# Changing a nanobody against a STAS domain protein

The target, a STAS domain-containing protein from Sporomusaceae: MSIWVKADSQQVYINISGDVFTEHIELLQSSLLEHLYYGYRRIVLNMNDVRNFDHNGLAMLRFVRERFAKYGGVIILEDAKGHVGEF

The starting nanobody: EVQLVESGGGLVQAGDSLRLSCTASGRTSSIIGVAWFRQAPGKEREFVSVIFLRTGRTDYADSVRGRFSISADSAKNTVYLQMNSLKPEDTAVYYCAVITPDGDPGIHPGDDYLHWGQGTQVTVSS

The two are predicted to dock like this:
Amino acid sequence: MSIWVKADSQQVYINISGDVFTEHIELLQSSLLEHLYYGYRRIVLNMNDVRNFDHNGLAMLRFVRERFAKYGGVIILEDAKGHVGEF
Amino acid sequence: EVQLVESGGGLVQAGDSLRLSCTASGRTSSIIGVAWFRQAPGKEREFVSVIFLRTGRTDYADSVRGRFSISADSAKNTVYLQMNSLKPEDTAVYYCAVITPDGDPGIHPGDDYLHWGQGTQVTVSS
């Protein structure tokens, strides 16, 4: 799993690529939530380059979305391959 | 459950340095970040510094920026606060606190759900 991050004053753009296995889920969760705690409220998460996405990653993304929503934030998912489906 | 132990406090002269340590034990794999707060007598607890463990981002209160430095040693589950050029107004009990996935997203004191240590006293005499 590889992560590329670009941030401006309003949002964070995150591209993840490769295989997202169970051992990657905690790292990805921490990386996403650190942006919320730092003060960002808008993330664009691009998953278009992900080959395999562990099903535990779905629960993690839902949890992170709920955390952002509690504080008026949003996660926008770019997922052309449909790894997550309805988000 | 996470347990936190602060250490490194003491009595020093103005201009001296101290290094505080915050060692975490228990369920440490869920820790996203570690913050330092301080509370002077008769005052509210105030934010000092934070480090986020995955991104390495740090932040500081304006009153300590340039004098204090926060760092982490993941092998020891320990976060350090290096305090240089200490002033009498830095006299306080210093607390470390952890940021977890279900904690409050603010880096300021308030209605957060962070785990707190018991604190370590820093006294700076003029």

The site is mostly helical, comprising target residues between E26 and Y38, together with F63, R67, K70, Y71 and loop residues Y40 and R41. Each chain is numbered sequentially, without an antibody scheme.

All structures and binding effects here are computed rather than measured, and may be mistaken. Each variant is made from the template, the best design so far.

## 1. S30F/G103S

Is S30F/G103S, in CDR1 and CDR3, predicted to bind worse than the starting nanobody?

Prediction: No, they are comparable. Neither can be placed reliably on the target, so there are no contacts to compare. The start remains the template.

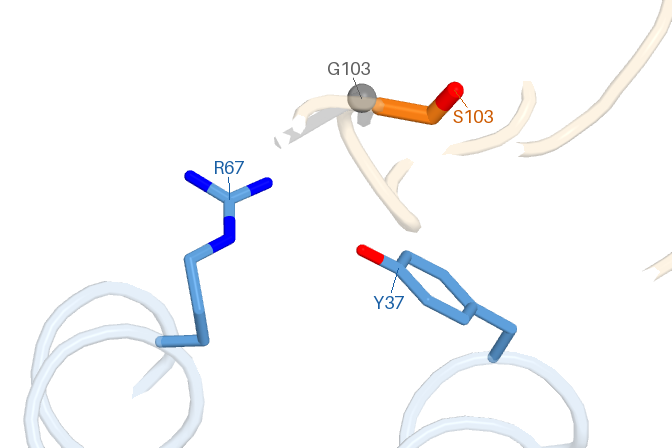
G103S beside target Y37 and R67, with the old side chain gray, the new one orange and target residues blue. In every panel, a dashed line is a polar contact in that particular model; the text goes by what most predictions agree on, which may be fewer bonds.

## 2. T100L/P109N

Only variants with better predicted binding are kept. Does the CDR3 pair T100L/P109N qualify?

Prediction: It qualifies; binding goes up, and this becomes the template. The nanobody now adopts a defined position, with a backbone hydrogen bond between its L100 and target Y37. Binder N109 makes no lasting contact, but either change could be responsible.

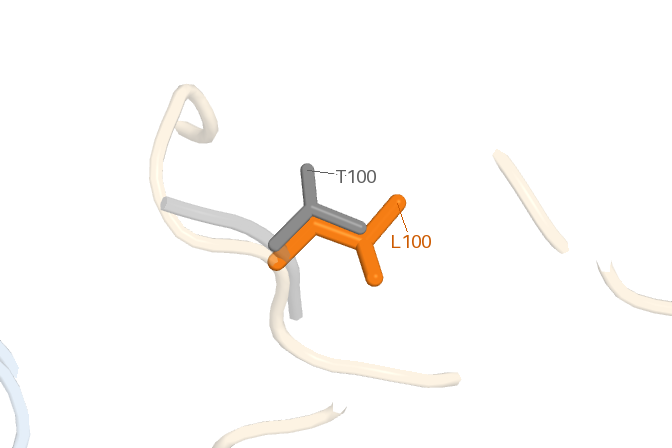
T100L, with no target residue near enough to draw.

## 3. T55S

Would T55S, in CDR2, tighten or loosen the modelled grip?

Prediction: Tighten it, and S55 is kept. Threonine and serine both hydrogen-bond to target E34, including through the backbone, so the contacts do not explain the gain. Dropping the methyl group may let the loop sit more comfortably.

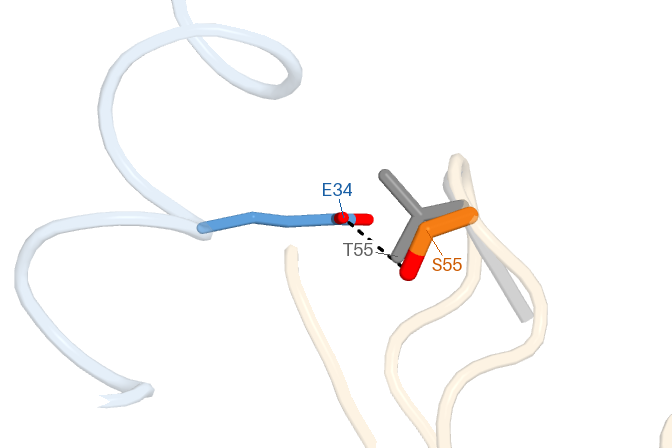
T55S beside target E34.

## 4. G33L/F52Y/I99L

Is G33L/F52Y/I99L, one change in each CDR, expected to bind worse than the template?

Prediction: No, it is better, and all three carry forward. Binder L33 rests against target Y37, where glycine had no stable contact. Binder Y52 keeps phenylalanine's packing against target E34, Y37 and Y38 and adds a hydrogen bond to the Y37 backbone. Binder L99 meets Y37 as isoleucine did.

Elsewhere, binder P101 gains contact with target L33, and binder D102 a backbone hydrogen bond with target R67. Fuller enclosure of Y37 plausibly helps, though no change is isolated.

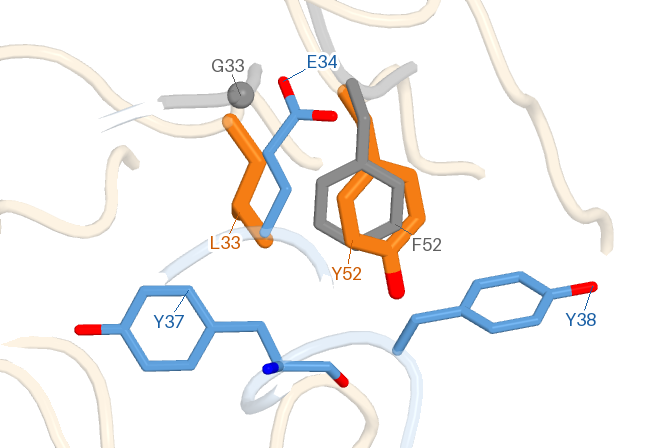
F52Y and G33L with target E34, Y37 and Y38.

## 5. R54K/D104F

Does R54K/D104F earn a place by improving predicted binding?

Prediction: It does not; binding is flat. In CDR2, lysine preserves arginine's packing against target L27, S30 and E34 and the backbone hydrogen bond with E34. In CDR3, phenylalanine gives up a salt bridge to target K70 and a hydrogen bond to target Y71 for glancing contacts, suggesting neither is essential.

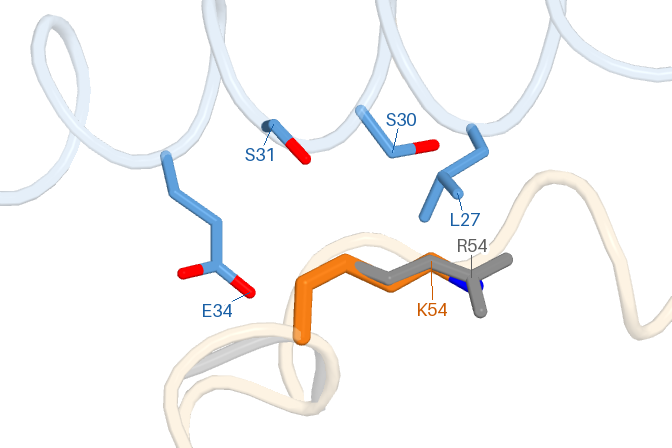
R54K with target L27, S30, S31 and E34.

## 6. S29N/L33Q

Would the CDR1 pair S29N/L33Q tighten or loosen the computed grip?

Prediction: Loosen it, so the template stays. Binder N29 trades a hydrogen bond to target E26 for a backbone one with target S30. Polar Q33 only grazes target Y37, probably covering the ring less well than leucine. Binder I107 also loses Y37, and binder D102 its bond with target R67.

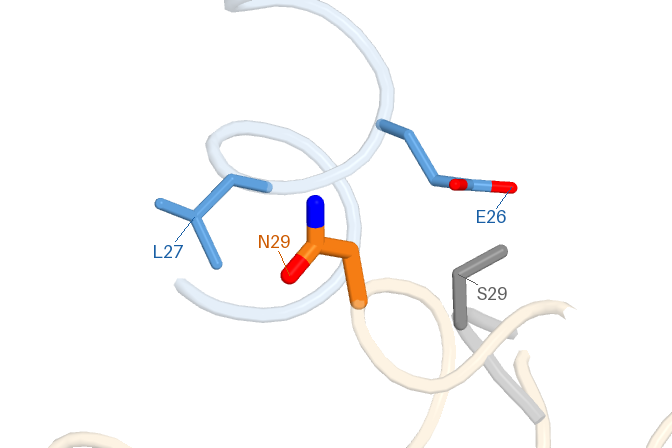
S29N beside target E26 and L27.

## 7. I107V/H108R

Is I107V/H108R, in CDR3, predicted to bind worse than the template?

Prediction: No, it is better, and both changes are kept. The smaller valine still lies against target Y37, while neither histidine nor arginine at binder position 108 holds a contact. The contacts leave this gain unexplained.

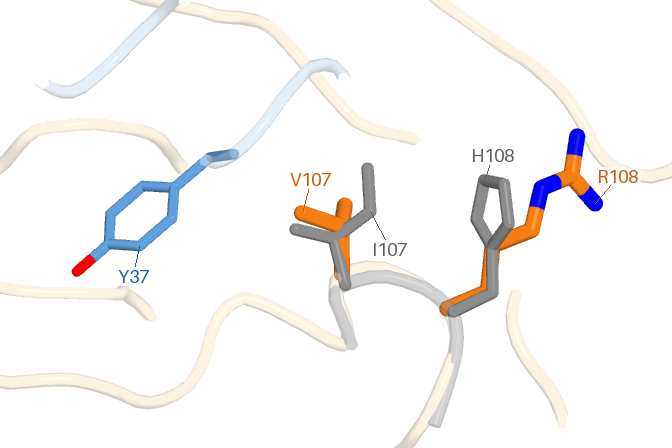
I107V and H108R with target Y37.

## 8. L33E/R54Y/P105F

With a budget only for predicted improvements, does L33E/R54Y/P105F qualify?

Prediction: It does not; binding falls sharply, and no reliable placement remains. In the template, binder L33 and P105 both touch target Y37, while binder R54 lies along the helix from target L27 to E34. A charge beside the ring or the added aromatic bulk could disrupt that fit.

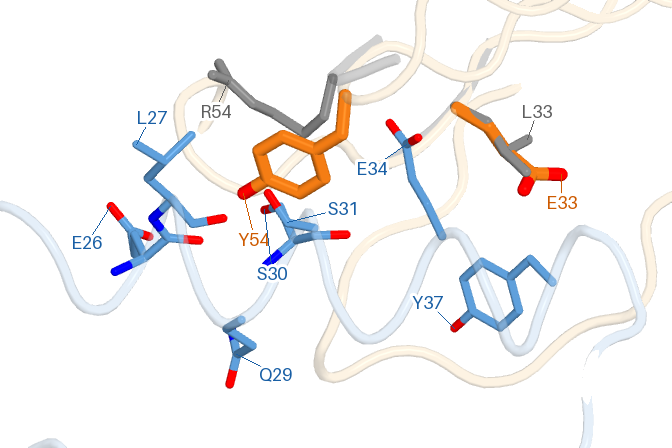
R54Y and L33E laid onto the template's pose, near target E26, L27, Q29, S30, S31, E34 and Y37.

## 9. S29M/L33R

Would S29M/L33R strengthen or weaken the modelled hold?

Prediction: Weaken it greatly, leaving the nanobody's position uncertain. Methionine lacks the hydroxyl of binder S29, a residue that hydrogen-bonds to target E26, and arginine puts a charge where leucine met target Y37. Either could contribute.

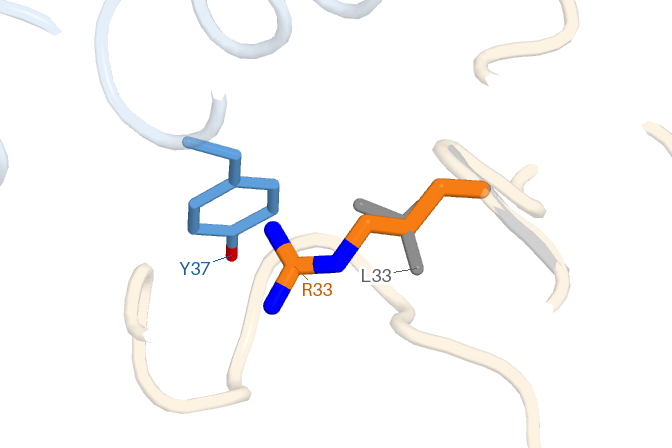
L33R laid onto the template's pose, beside target Y37.

## 10. R54F/L99F/P105G

Is R54F/L99F/P105G expected to bind worse than the template?

Prediction: Yes, far worse. Binder F54 keeps most of arginine's contacts but loses target S30, and binder F99 still meets target Y37. Binder G105 exchanges proline's packing against target Y37 and Y71 for a backbone hydrogen bond with Y71.

Binder L100 also loses its bond with Y37, and binder P101 leaves target Q29 and L33. Bulk at 99 or flexibility at 105 may be rearranging CDR3.

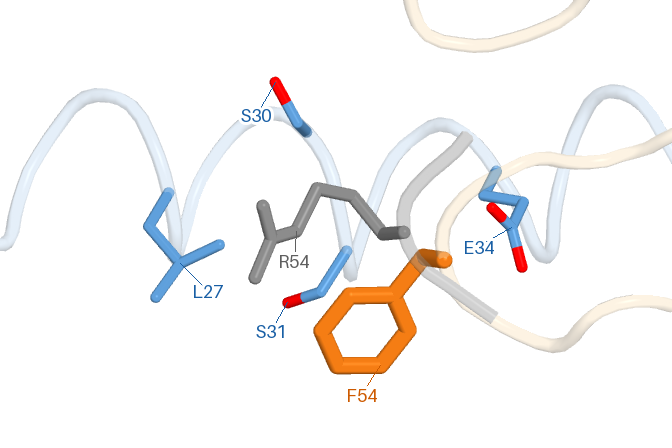
R54F with target L27, S30, S31 and E34.

## 11. Y52F/D104P

Does Y52F/D104P make the cut as a predicted improvement?

Prediction: It does not; binding drops steeply. Binder F52 keeps the packing against target E34, Y37 and Y38. Since Y52 no longer shows its hydrogen bond in this template, losing that bond is a doubtful explanation. Binder P104 loses the bond to target Y71, but so did phenylalanine in variant 5, so proline's backbone constraint may matter more.

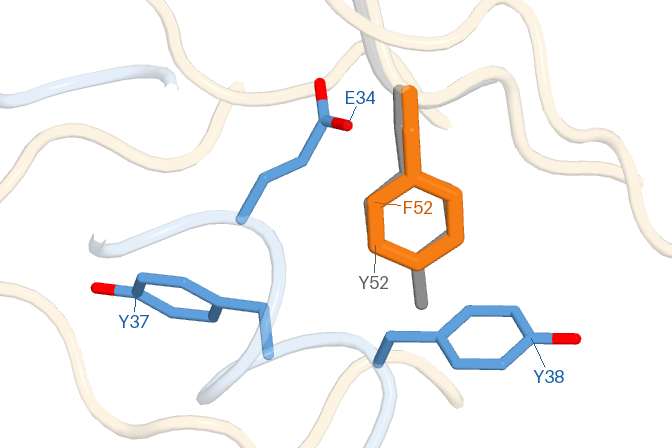
Y52F with target E34, Y37 and Y38.

## 12. L33K/V107D

Would L33K/V107D tighten or loosen the predicted grip?

Prediction: Loosen it severely. Two nonpolar side chains that lay against target Y37 become charged and make no lasting contact, and binder L100 loses its bond with Y37. Hydrogen bonds gained at binder S29 and Y52 apparently cannot make up for uncovering the ring.

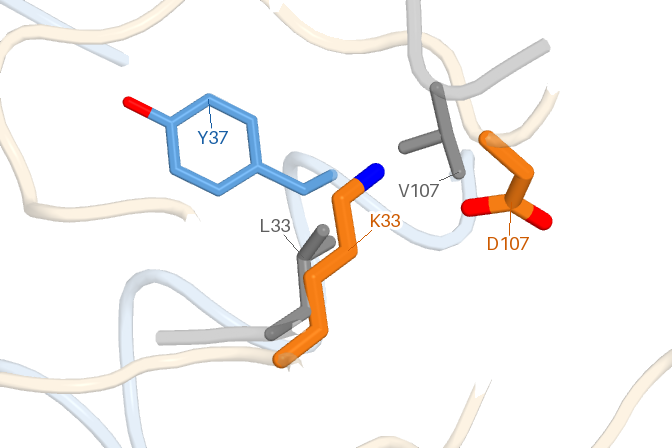
V107D and L33K with target Y37.

## 13. L99M

Is L99M, in CDR3, computed to bind worse than the template?

Prediction: No, they are comparable, and leucine stays. Methionine, also nonpolar and similar in size, still rests against target Y37. Binder P101 loses its backbone hydrogen bond with Y37 at no evident cost.

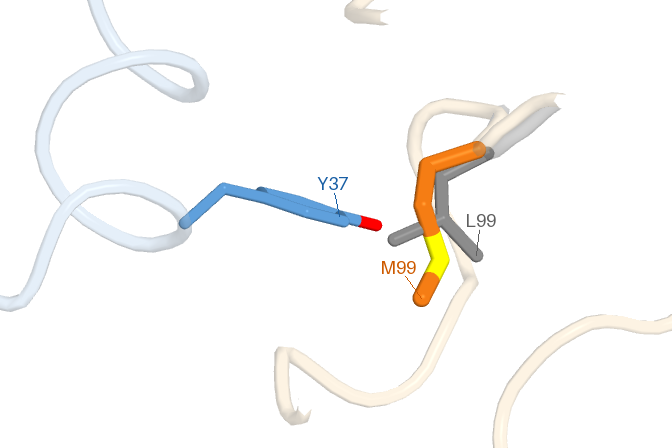
L99M beside target Y37.

## 14. L100R/G103A/P105L

If only predicted gains count, does the CDR3 variant L100R/G103A/P105L qualify?

Prediction: It does not; binding is level. Binder R100 loses the backbone bond with target Y37, while binder A103 keeps glycine's bonds and adds packing against that residue. Binder L105 retains target Y37 and Y71 and reaches target L36. Binder L33 and P101 lose packing as binder S29 and S30 gain contacts, so the effects may cancel.

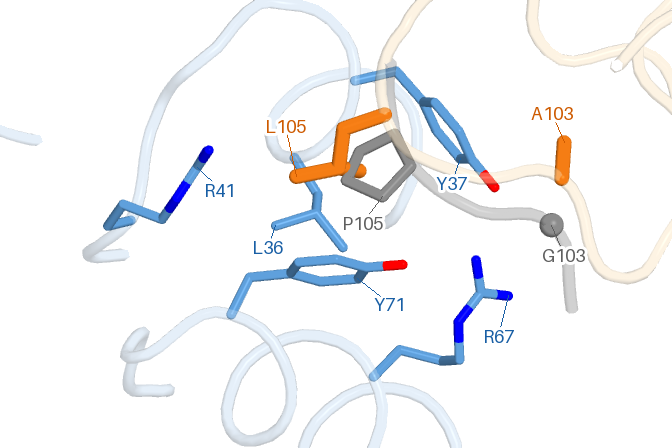
P105L and G103A with target L36, Y37, R41, R67 and Y71.

## 15. S30T/R57P/G103H

Would S30T/R57P/G103H tighten or loosen the modelled grip?

Prediction: Likely neither, and the template stays. Binder T30 packs against target E26, which serine only brushed, and gains a backbone hydrogen bond with target S30. In CDR2, P57 meets target Y38 as arginine did. Binder H103 keeps the backbone bonds with target Y37 and R67, which presumably need no particular side chain.

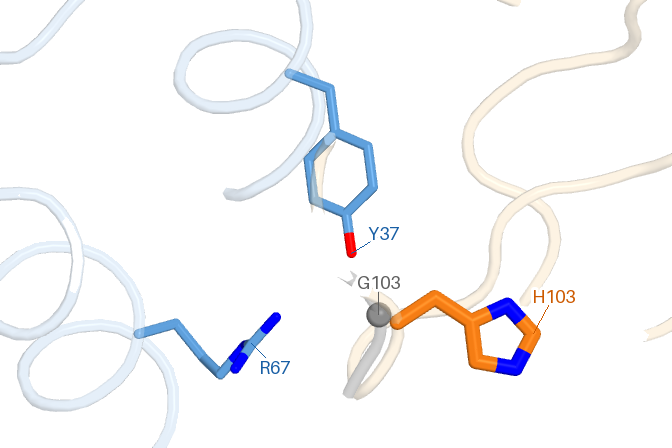
G103H beside target Y37 and R67.

## 16. Y52F/R54H/L100I

Is Y52F/R54H/L100I predicted to bind worse than the template?

Prediction: Yes, much worse. Binder F52 and I100 keep their predecessors' contacts, binder H54 swaps packing against target S30 for a hydrogen bond, and CDR1 gains contacts. This hardly explains the drop, although Y52F and rings at 54 also feature in earlier large losses.

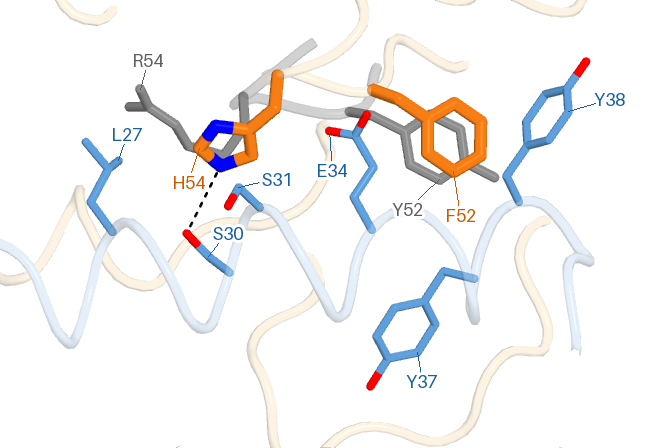
R54H and Y52F with target L27, S30, S31, E34, Y37 and Y38.

## 17. Y52T/L99F/P101Y

Does Y52T/L99F/P101Y qualify as a gain in expected binding?

Prediction: It does not; binding falls heavily, with no dependable placement. Threonine is probably too small to replace the ring spanning target E34, Y37 and Y38. Tyrosine may not fit where binder P101 nestles against target Q29, L33 and F63, and binder F99 may add crowding.

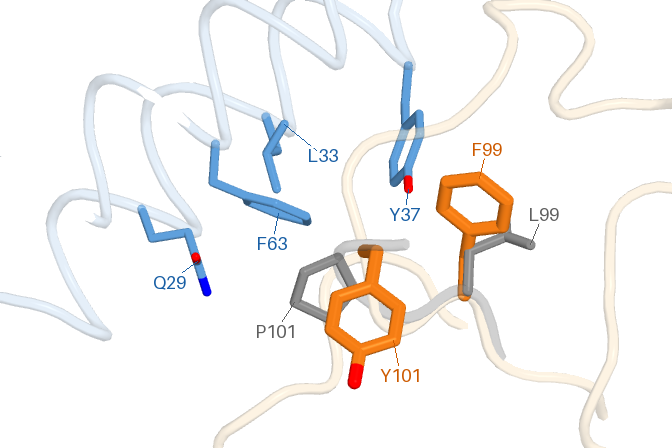
P101Y and L99F laid onto the template's pose, with target Q29, L33, Y37 and F63.

## What the predictions favor

The best design is variant 7, which carries G33L/F52Y/T55S/I99L/T100L/I107V/H108R/P109N. It has a confidently modelled interface and is predicted to bind far better than the start.

Its sequence: EVQLVESGGGLVQAGDSLRLSCTASGRTSSIILVAWFRQAPGKEREFVSVIYLRSGRTDYADSVRGRFSISADSAKNTVYLQMNSLKPEDTAVYYCAVLLPDGDPGVRNGDDYLHWGQGTQVTVSS

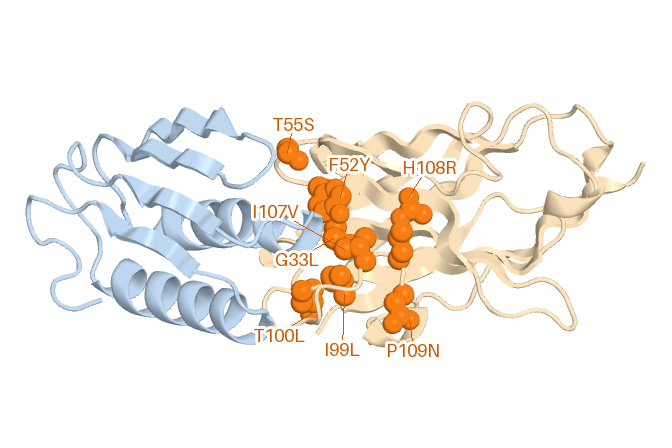
The final complex, target pale blue and binder pale orange, with side chains that differ from the start as orange spheres.

The predictions favor surrounding target Y37 with largely nonpolar side chains: binder I32, L33, Y52, L99, P105 and V107. Methionine serves about equally at 99. Along the same helix, they favor backbone hydrogen bonds between binder positions 53 to 55 and target E34, a long, flexible arginine or lysine at 54, and serine over threonine at 55, the only gain traced to a single change.

In CDR3, compact P101 fits against target Q29, L33 and F63, and binder positions 101 and 103 make backbone bonds with target Y37 and R67. Binder positions 30, 57 and 103 appear tolerant of substitution.

The predictions argue against polar or charged residues at binder position 33, aspartate at 107, aromatic rings at 54 or 99, and replacing Y52 or P101. Proline at 104 and glycine or phenylalanine at 105 are also suspect. Each warning comes from combined changes, so the best supported are those that recur, above all the loss of leucine at binder position 33.